A site built mostly from strands and loops, with nonpolar side chains lying among polar and charged ones, poses a problem of balance. A binder must cover the greasy surface without depriving the polar groups of water or of a partner. Here that site belongs to an HTH LytTR-type domain-containing protein from Bacillota, and the binder is a helical minibinder of 92 residues. All structures and binding effects described here come from computation, not from measurement.

Target sequence: MGEYIPVITKECSRKVRVDDIVYLEQRQRKVGIVTREATYECYEKISNIEKQLDERFYHTLKKLVVNLEQISAMRDQNVVFQNGTVLMLGRESYIRTKQVYTAYLRKLI

Starting binder: SRREELRRLLAELEQMASSEPNPQIANHLWMLKRFIEFLLENPDEPPSREAVALVFRRYRTMMRDERYRPFFERLRRVVRAEVARRRARRAQ

In silico complex, binder last:
């Protein structure tokens, strides 16, 4: 459980705070790493990044991992994040993700 | 067909997003691609009003980019027609 993950490209090597990650998305050969401040991309498989993460992160779609801690609300088949980002899920995915998110919220109480 | 139009939009979005050098702009394109994927994967389900509103808010932001403006005008037209079709079918 690291506080940071490395994001290394030819142009720049940096560390990204795990707490700042909103979601990860597999974009062909790259992973998009969306944080509260910026978006980064690196050549990597999302599964390799997932290994450095913790239980806050849920694989809601084949190509998408969301940080449950960054979700502000789920309604109308939307996942609304604290940074204003919105994901729309199909009915089945939404129901599964809502169950996971609700369980996560109950642990906070 | 409408389905074919949606598939063409999806392919164009993927090409645009993969070629976009600015990661923040690319992120908007990938998000729009996901909305089109929702429409294809759920052919008879109208998207929620909130989802449509949020998609068009991002579209409005992208309209300021002349590289993509003609594509977003077409995207807007196709998406509006498809959402209207689905809502009309649900009401029957």
């Amino acid at each position: 459980m690291g506080e940071y993950i490395p994001v290394i490209t030819k142009e720049c090597s940096r560390k990204v705070r795990v707490d700042d990650i909103v979601y990860l998305e597999q974009r062909q050969r790259k992973v998009g790493i969306v944080t509260r401040e910026a978006t980064y991309e690196c050549y990597e498989k999302i599964s390799n990044i997932e290994k450095q993460l913790d239980e806050r992160f849920y694989h809601t779609l084949k190509k998408l991992v969301v940080n449950l801690e960054q979700i502000s609300a789920m309604r109308d088949q939307n996942v609304v994040f604290q940074n204003g980002t919105v994901l729309m899920l199909g009915r089945e995915s939404y129901i599964r993700t809502k169950q996971v998110y609700t369980a996560y919220l109950r642990k906070l109480i | 067909s409408r389905r074919e139009e949606l598939r063409r939009l999806l392919a164009e979005l993927e090409q645009m997003a993969s070629s976009e050098p600015n990661p923040q702009i690319a992120n908007h394109l990938w998000m729009l691609k996901r909305f089109i994927e929702f429409l294809l994967e759920n052919p008879d389900e109208p998207p929620s009003r909130e989802a449509v509103a949020l998609v068009f808010r991002r579209y409005r932001t992208m309209m300021r980019d002349e590289r993509y403006r003609p594509f977003f005008e077409r995207l807007r037209r196709v998406v509006r027609a498809e959402v209207a079709r689905r809502r009309a079918r649900r009401a029957q």

Each design is compared with the parent, the best binder so far. Edits always refer to binder residues.

We begin with A26L+R34Y+E45R. In the parent, A26 grazes the target's E41, R34 forms a salt bridge with the target's E25 and lies against its L87, and E45 bonds to the target's Q77 and R91. Adding these edits should make binding much weaker. The variant has no reliable modelled pose. Removing both salt bridges and putting a positive charge near the target's R91 are plausible causes, though the edits cannot be separated.

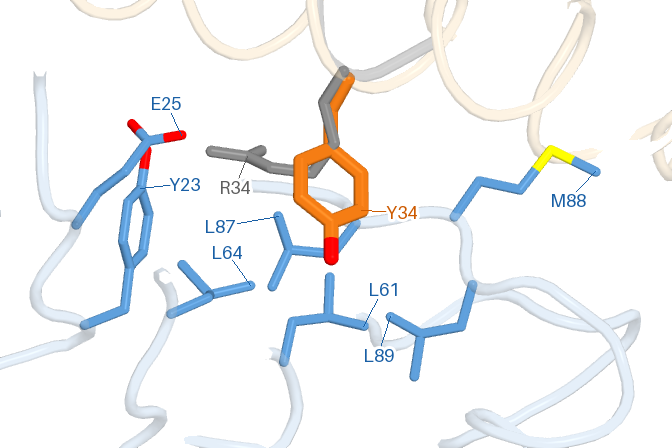
R34Y, laid onto the parent's pose near target E25, L61 and L87, with the old side chain gray, the new one orange and target residues blue. In every panel, a dashed line is a polar contact in that particular model; the text counts only contacts that most of the models share.

Next is W30D+M31Y+F38K. Binder W30 rests against the target's R27, M31 brushes its Y23 and V86, and F38 covers its M88, L89 and G90. This variant's predicted engagement with the target fades sharply. No dependable pose emerges. Trading two aromatic side chains for charged ones probably gives up buried surface, and the bulkier tyrosine may contribute too.

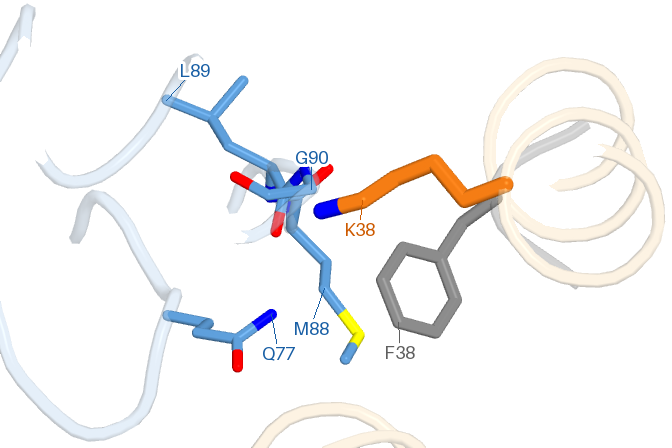
F38K, laid onto the parent's pose beside target M88, L89 and G90.

R58W replaces a helix 3 arginine that only skims the target's G84 and V86. The prediction is that it binds about as well as the parent. The tryptophan makes no lasting contact, and a large ring presumably offers little unless it has a surface to settle on.

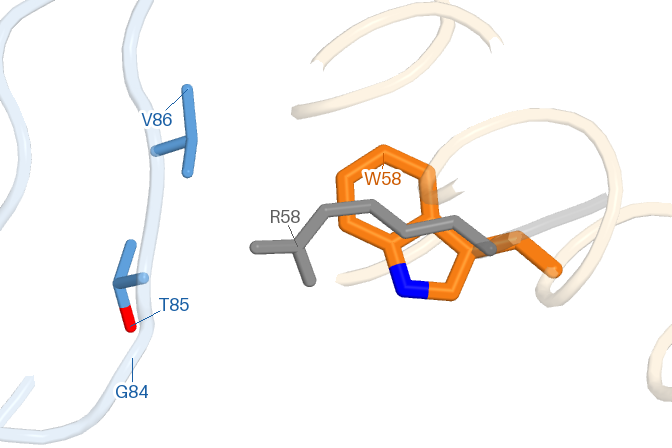
R58W near target G84, T85 and V86.

E14S shortens a helix 1 residue that hydrogen-bonds to the target's Q28. With this edit, the target is expected to find the binder an essentially unchanged partner. Serine has no steady contact, which suggests the bond is worth little, as is common where water can take a partner's place.

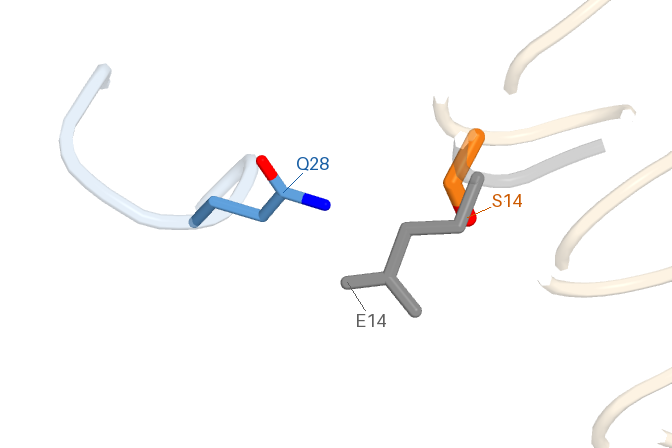
E14S beside target Q28.

Consider Q24N+M31L+R58K. Binder Q24 hydrogen-bonds to the backbone of the target's T39, while M31 lightly touches its Y23 and V86, and R58 its G84 and V86. Adding these edits should make binding no different. N24 and K58 have no stable contacts, L31 meets the target's T85, and binder E45 loses its bond to the target's Q77. The lost contacts may be minor, or gains and losses may cancel.

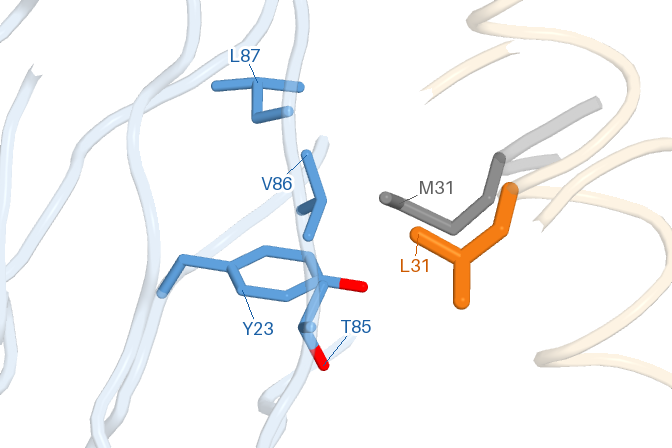
M31L among target Y23, T85, V86 and L87.

R58M again edits the arginine at the edge of the target's G84 and V86. Modelled engagement remains about steady. Methionine finds no consistent partner, just as tryptophan and lysine did not, so this position appears to matter little in this parent.

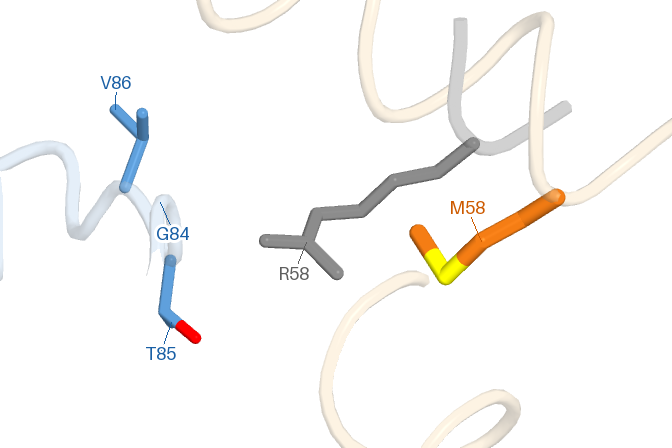
R58M near target G84, T85 and V86.

In P23L+N27W+L54T, the original P23 just reaches the target's T39, N27 hydrogen-bonds to its Y23 and R27 while touching T39, and L54 lies on its V86. The prediction is that these edits make the binder much worse. The model cannot place it with confidence. Tryptophan may crowd a polar spot that suits asparagine, and threonine offers less nonpolar surface than leucine, but neither effect is isolated.

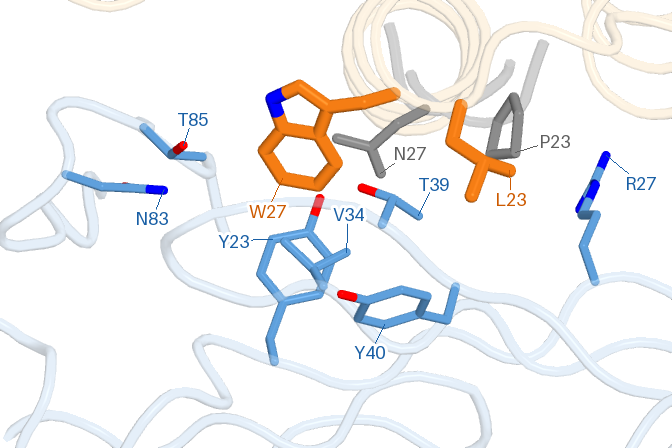
N27W and P23L near target Y23, R27, V34 and T39.

N27F+W30D+A51Y changes that same hydrogen-bonding asparagine, the tryptophan against the target's R27, and an alanine against its M88. With these edits, the target is expected to find a far looser partner. The pose is again unresolved. Phenylalanine cannot make the amide's hydrogen bonds, aspartate lacks tryptophan's broad face, and tyrosine may not fit where alanine does. Any of these could be responsible.

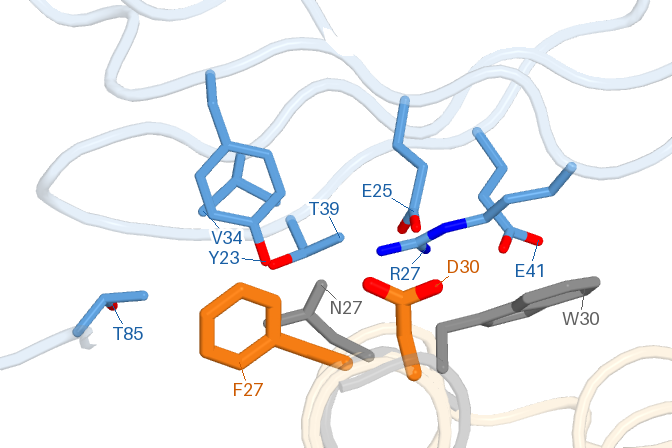
N27F and W30D, laid onto the parent's pose near target Y23, R27 and T39.

E14Q removes the charge from the glutamate bonded to the target's Q28. Adding it should leave binding about the same. Glutamine touches Q28 without the hydrogen bond. Like the serine result, this suggests that neither the bond nor the charge is important.

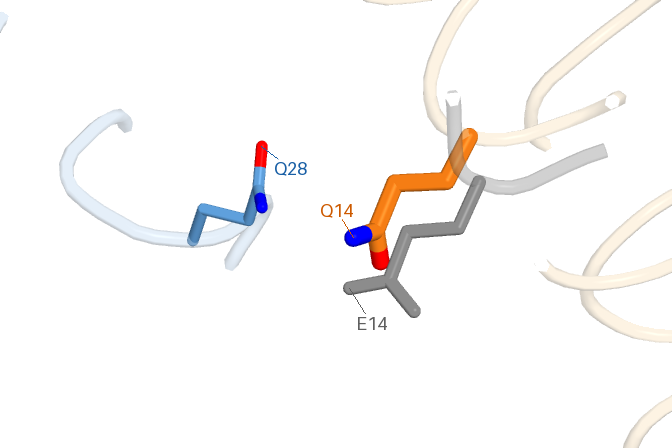
E14Q beside target Q28.

Now take S18D+S48D+A51S. Binder S18 hydrogen-bonds to the target's Q28, S48 to its N78 and the backbone of D76, and A51 contacts its M88. Predicted engagement holds roughly steady. D18 only grazes the target's Q28 and K30. D48 keeps the bond to N78 but sits near the like charge of D76, S51 also bonds to N78, and binder E45 lets go of the target's Q77. The new bond may offset the losses.

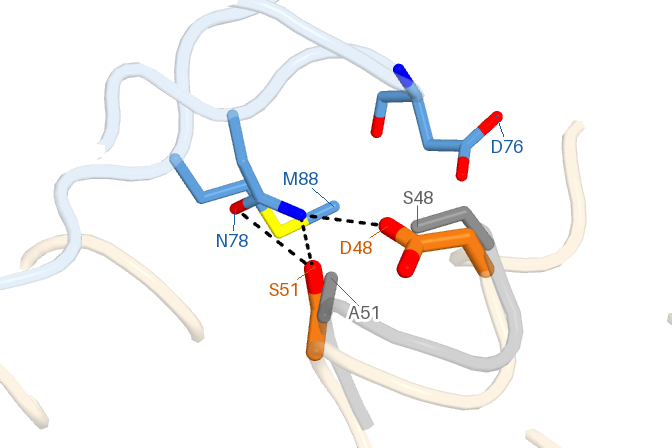
S48D and A51S near target D76, N78 and M88.

Q24Y+M31V+E50W alters the glutamine bonded to the target's T39 backbone, the methionine near its Y23 and V86, and a glutamate that pairs with its R75 while lying close to D76. The prediction is worse binding. There is no trustworthy pose to inspect. The lost salt bridge, the added bulk or valine's poor fit to a helix could each contribute.

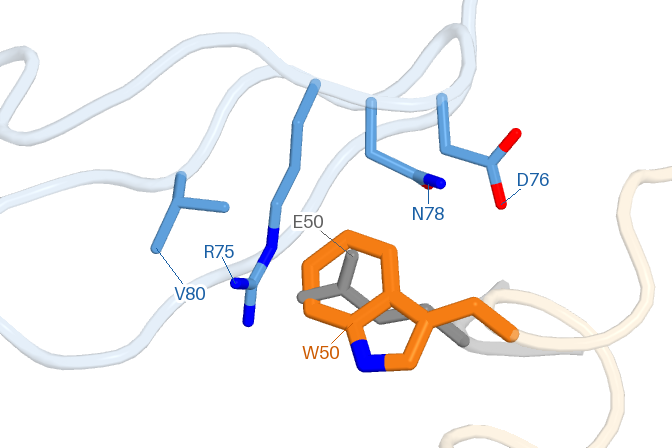
E50W near target R75, D76, N78 and V80.

L54F changes the helix 3 leucine that lies on the target's V86. With this edit, the target is expected to find a much tighter partner. Phenylalanine spans the target's V80 and V86, and binder M31 settles against its Y23, although binder R34 loses the salt bridge to E25. The ring probably covers this nonpolar patch more fully than leucine does. A single edit earns the credit here, and L54F becomes the parent.

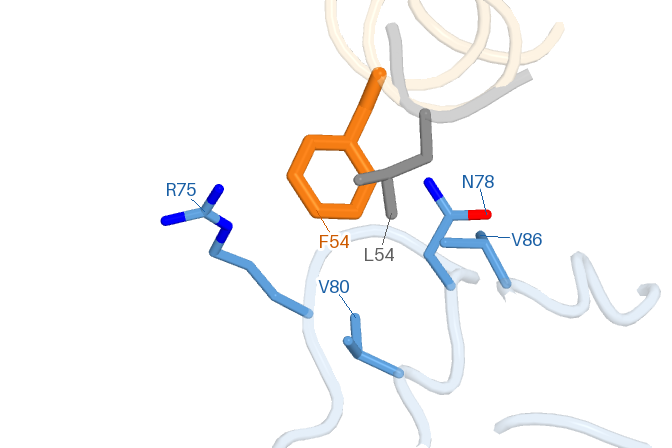
L54F near target N78, V80 and V86, with the old binder laid onto the new pose.

Next comes E50V+A51I+F54L. In the new parent, E50 brushes the target's R75, the backbone of A51 bonds to its N78, and F54 covers its V80 and V86. Adding these edits should make binding much weaker. V50 grazes the target's N78, I51 meets its V86 and M88, and L54 no longer reaches V80. Binder M31 leaves the target's Y23, and the R34 salt bridge returns. Losing the ring is a likely cause, given the previous design, though the other edits may share the blame.

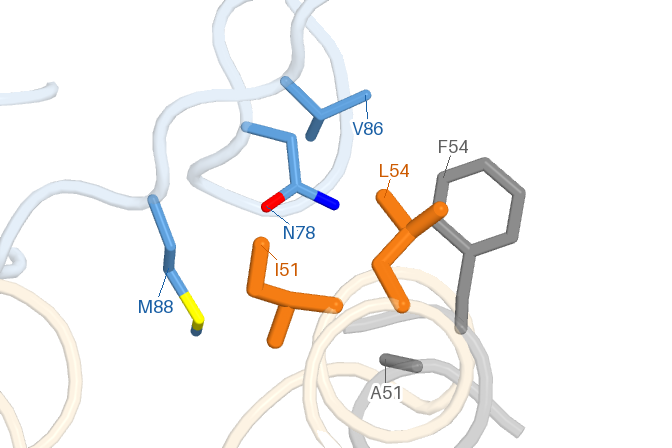
A51I and F54L near target N78, V86 and M88, with the old binder laid onto the new pose.

In R34H+S48R+M63E, the parent's R34 lies against the target's L61 and L87, S48 bonds to its D76, and M63 has no regular contact. Predicted engagement strengthens. H34 hydrogen-bonds to the target's E25 and nestles among its L61, K63, L64 and L87. R48 lies along the target's Q77, with a backbone hydrogen bond, while E63 stays clear of the interface.

Elsewhere, binder M31 gains the target's F81 and V86, and H28 gains its T85, while binder E14 leaves Q28 and N27 stops resting on T39. Histidine's compact polar ring plausibly suits a spot where leucines surround a carboxylate, but its share of the gain is not isolated. All three edits join L54F in the new parent.

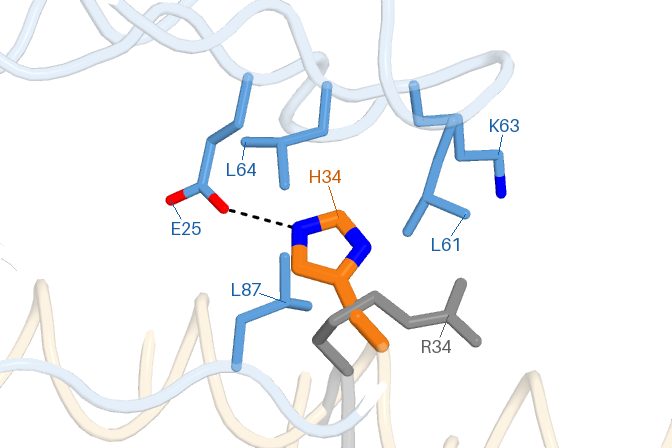
R34H among target E25, L61, K63, L64 and L87.

M31L edits a methionine that now contacts the target's Y23, F81, T85, V86 and L87. The prediction is that it binds worse. Leucine keeps only Y23 and T85, and binder W30 loses the target's Q28. A flexible, unbranched chain probably follows this surface better. The same edit was tolerated in Q24N+M31L+R58K, perhaps because methionine had little contact to lose in that parent.

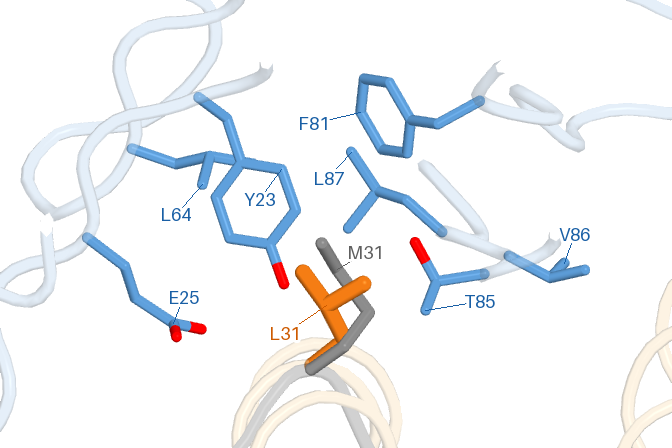
M31L among target Y23, F81, T85, V86 and L87.

P23L+M31L+A84E changes the proline skimming the target's T39, that same methionine, and a helix 4 alanine with no steady contact. With these edits, the target is expected to find a far looser partner. L23 meets the target's T39 and E41, and binder N27 regains T39, but L31 retains only the target's Y23. E84 makes no lasting contact. M31L likely explains part of the decline, which is larger than for that edit alone.

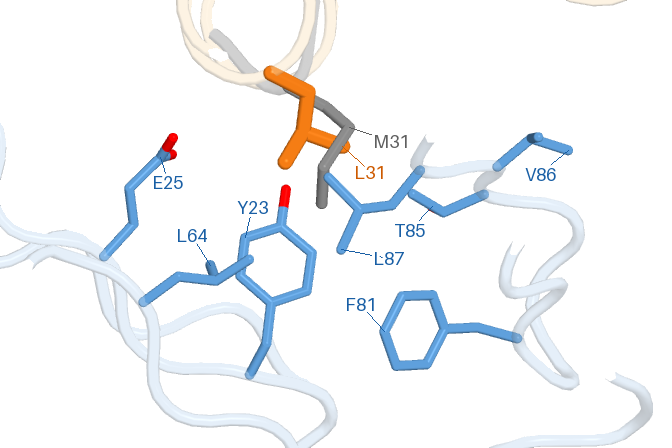
M31L, in the three-edit variant, near target Y23, F81, T85 and V86.

P23L alone replaces the proline that lightly touches the target's T39. Adding it should make binding weaker. Both L23 and binder N27 now rest on T39, and binder H34 presses closer to the target's E25. However, binder H28 loses the target's T85, and M31 loses its F81 and V86. Leucine may shift helix 2, trading useful nonpolar contact for less useful contact at the edge.

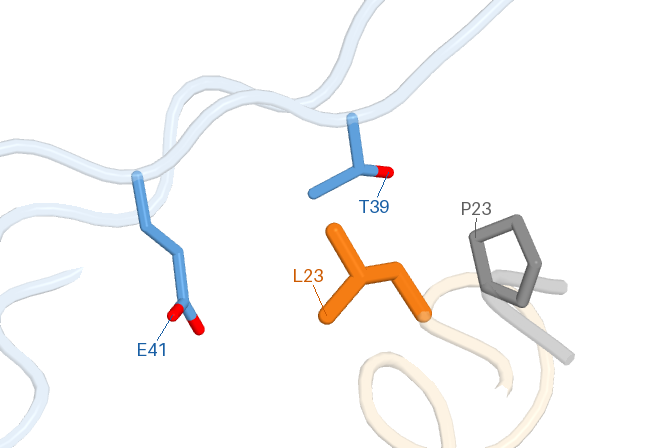
P23L beside target T39 and E41.

The best design overall is R34H+S48R+L54F+M63E. It is predicted to bind far better than the starting binder, and its interface is modelled with confidence.

Final binder: SRREELRRLLAELEQMASSEPNPQIANHLWMLKHFIEFLLENPDEPPRREAVAFVFRRYRTMERDERYRPFFERLRRVVRAEVARRRARRAQ

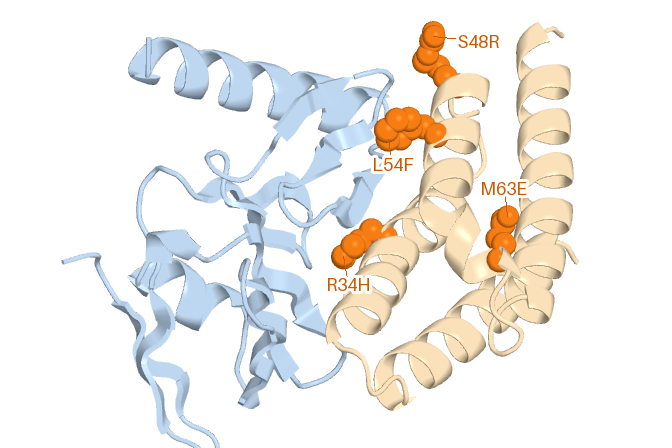
The final complex, with the target pale blue, the binder pale orange and side chains that differ from the start shown as orange spheres.

The predictions favor a binder that covers the target's nonpolar strand surface from V80 to M88. The clearest preferences are phenylalanine over leucine at binder position 54, against the target's V80 and V86, and flexible methionine at 31, reaching from the target's Y23 to L87. Binder F35, F38, P47, A51 and V55 surround the target's M88, and W30 covers its R27, though none of these is tested alone.

Among polar contacts, the favored design keeps asparagine at 27, bonded to the target's R27 and T39. It has histidine at 34, bonded to the target's E25, and arginine at 48, along its Q77, both supported only as part of a group. Positions 14 and 58 tolerate varied side chains in the starting binder, and the salt bridge to the target's E25 appears dispensable.

The predictions argue against leucine at 23, and at 31 once the methionine is well seated. Less certainly, because the edits come in groups, they discourage aromatic rings at 27 and charges in place of W30 or F38. Added bulk seems to help where it covers nonpolar target surface without displacing the contacts already there.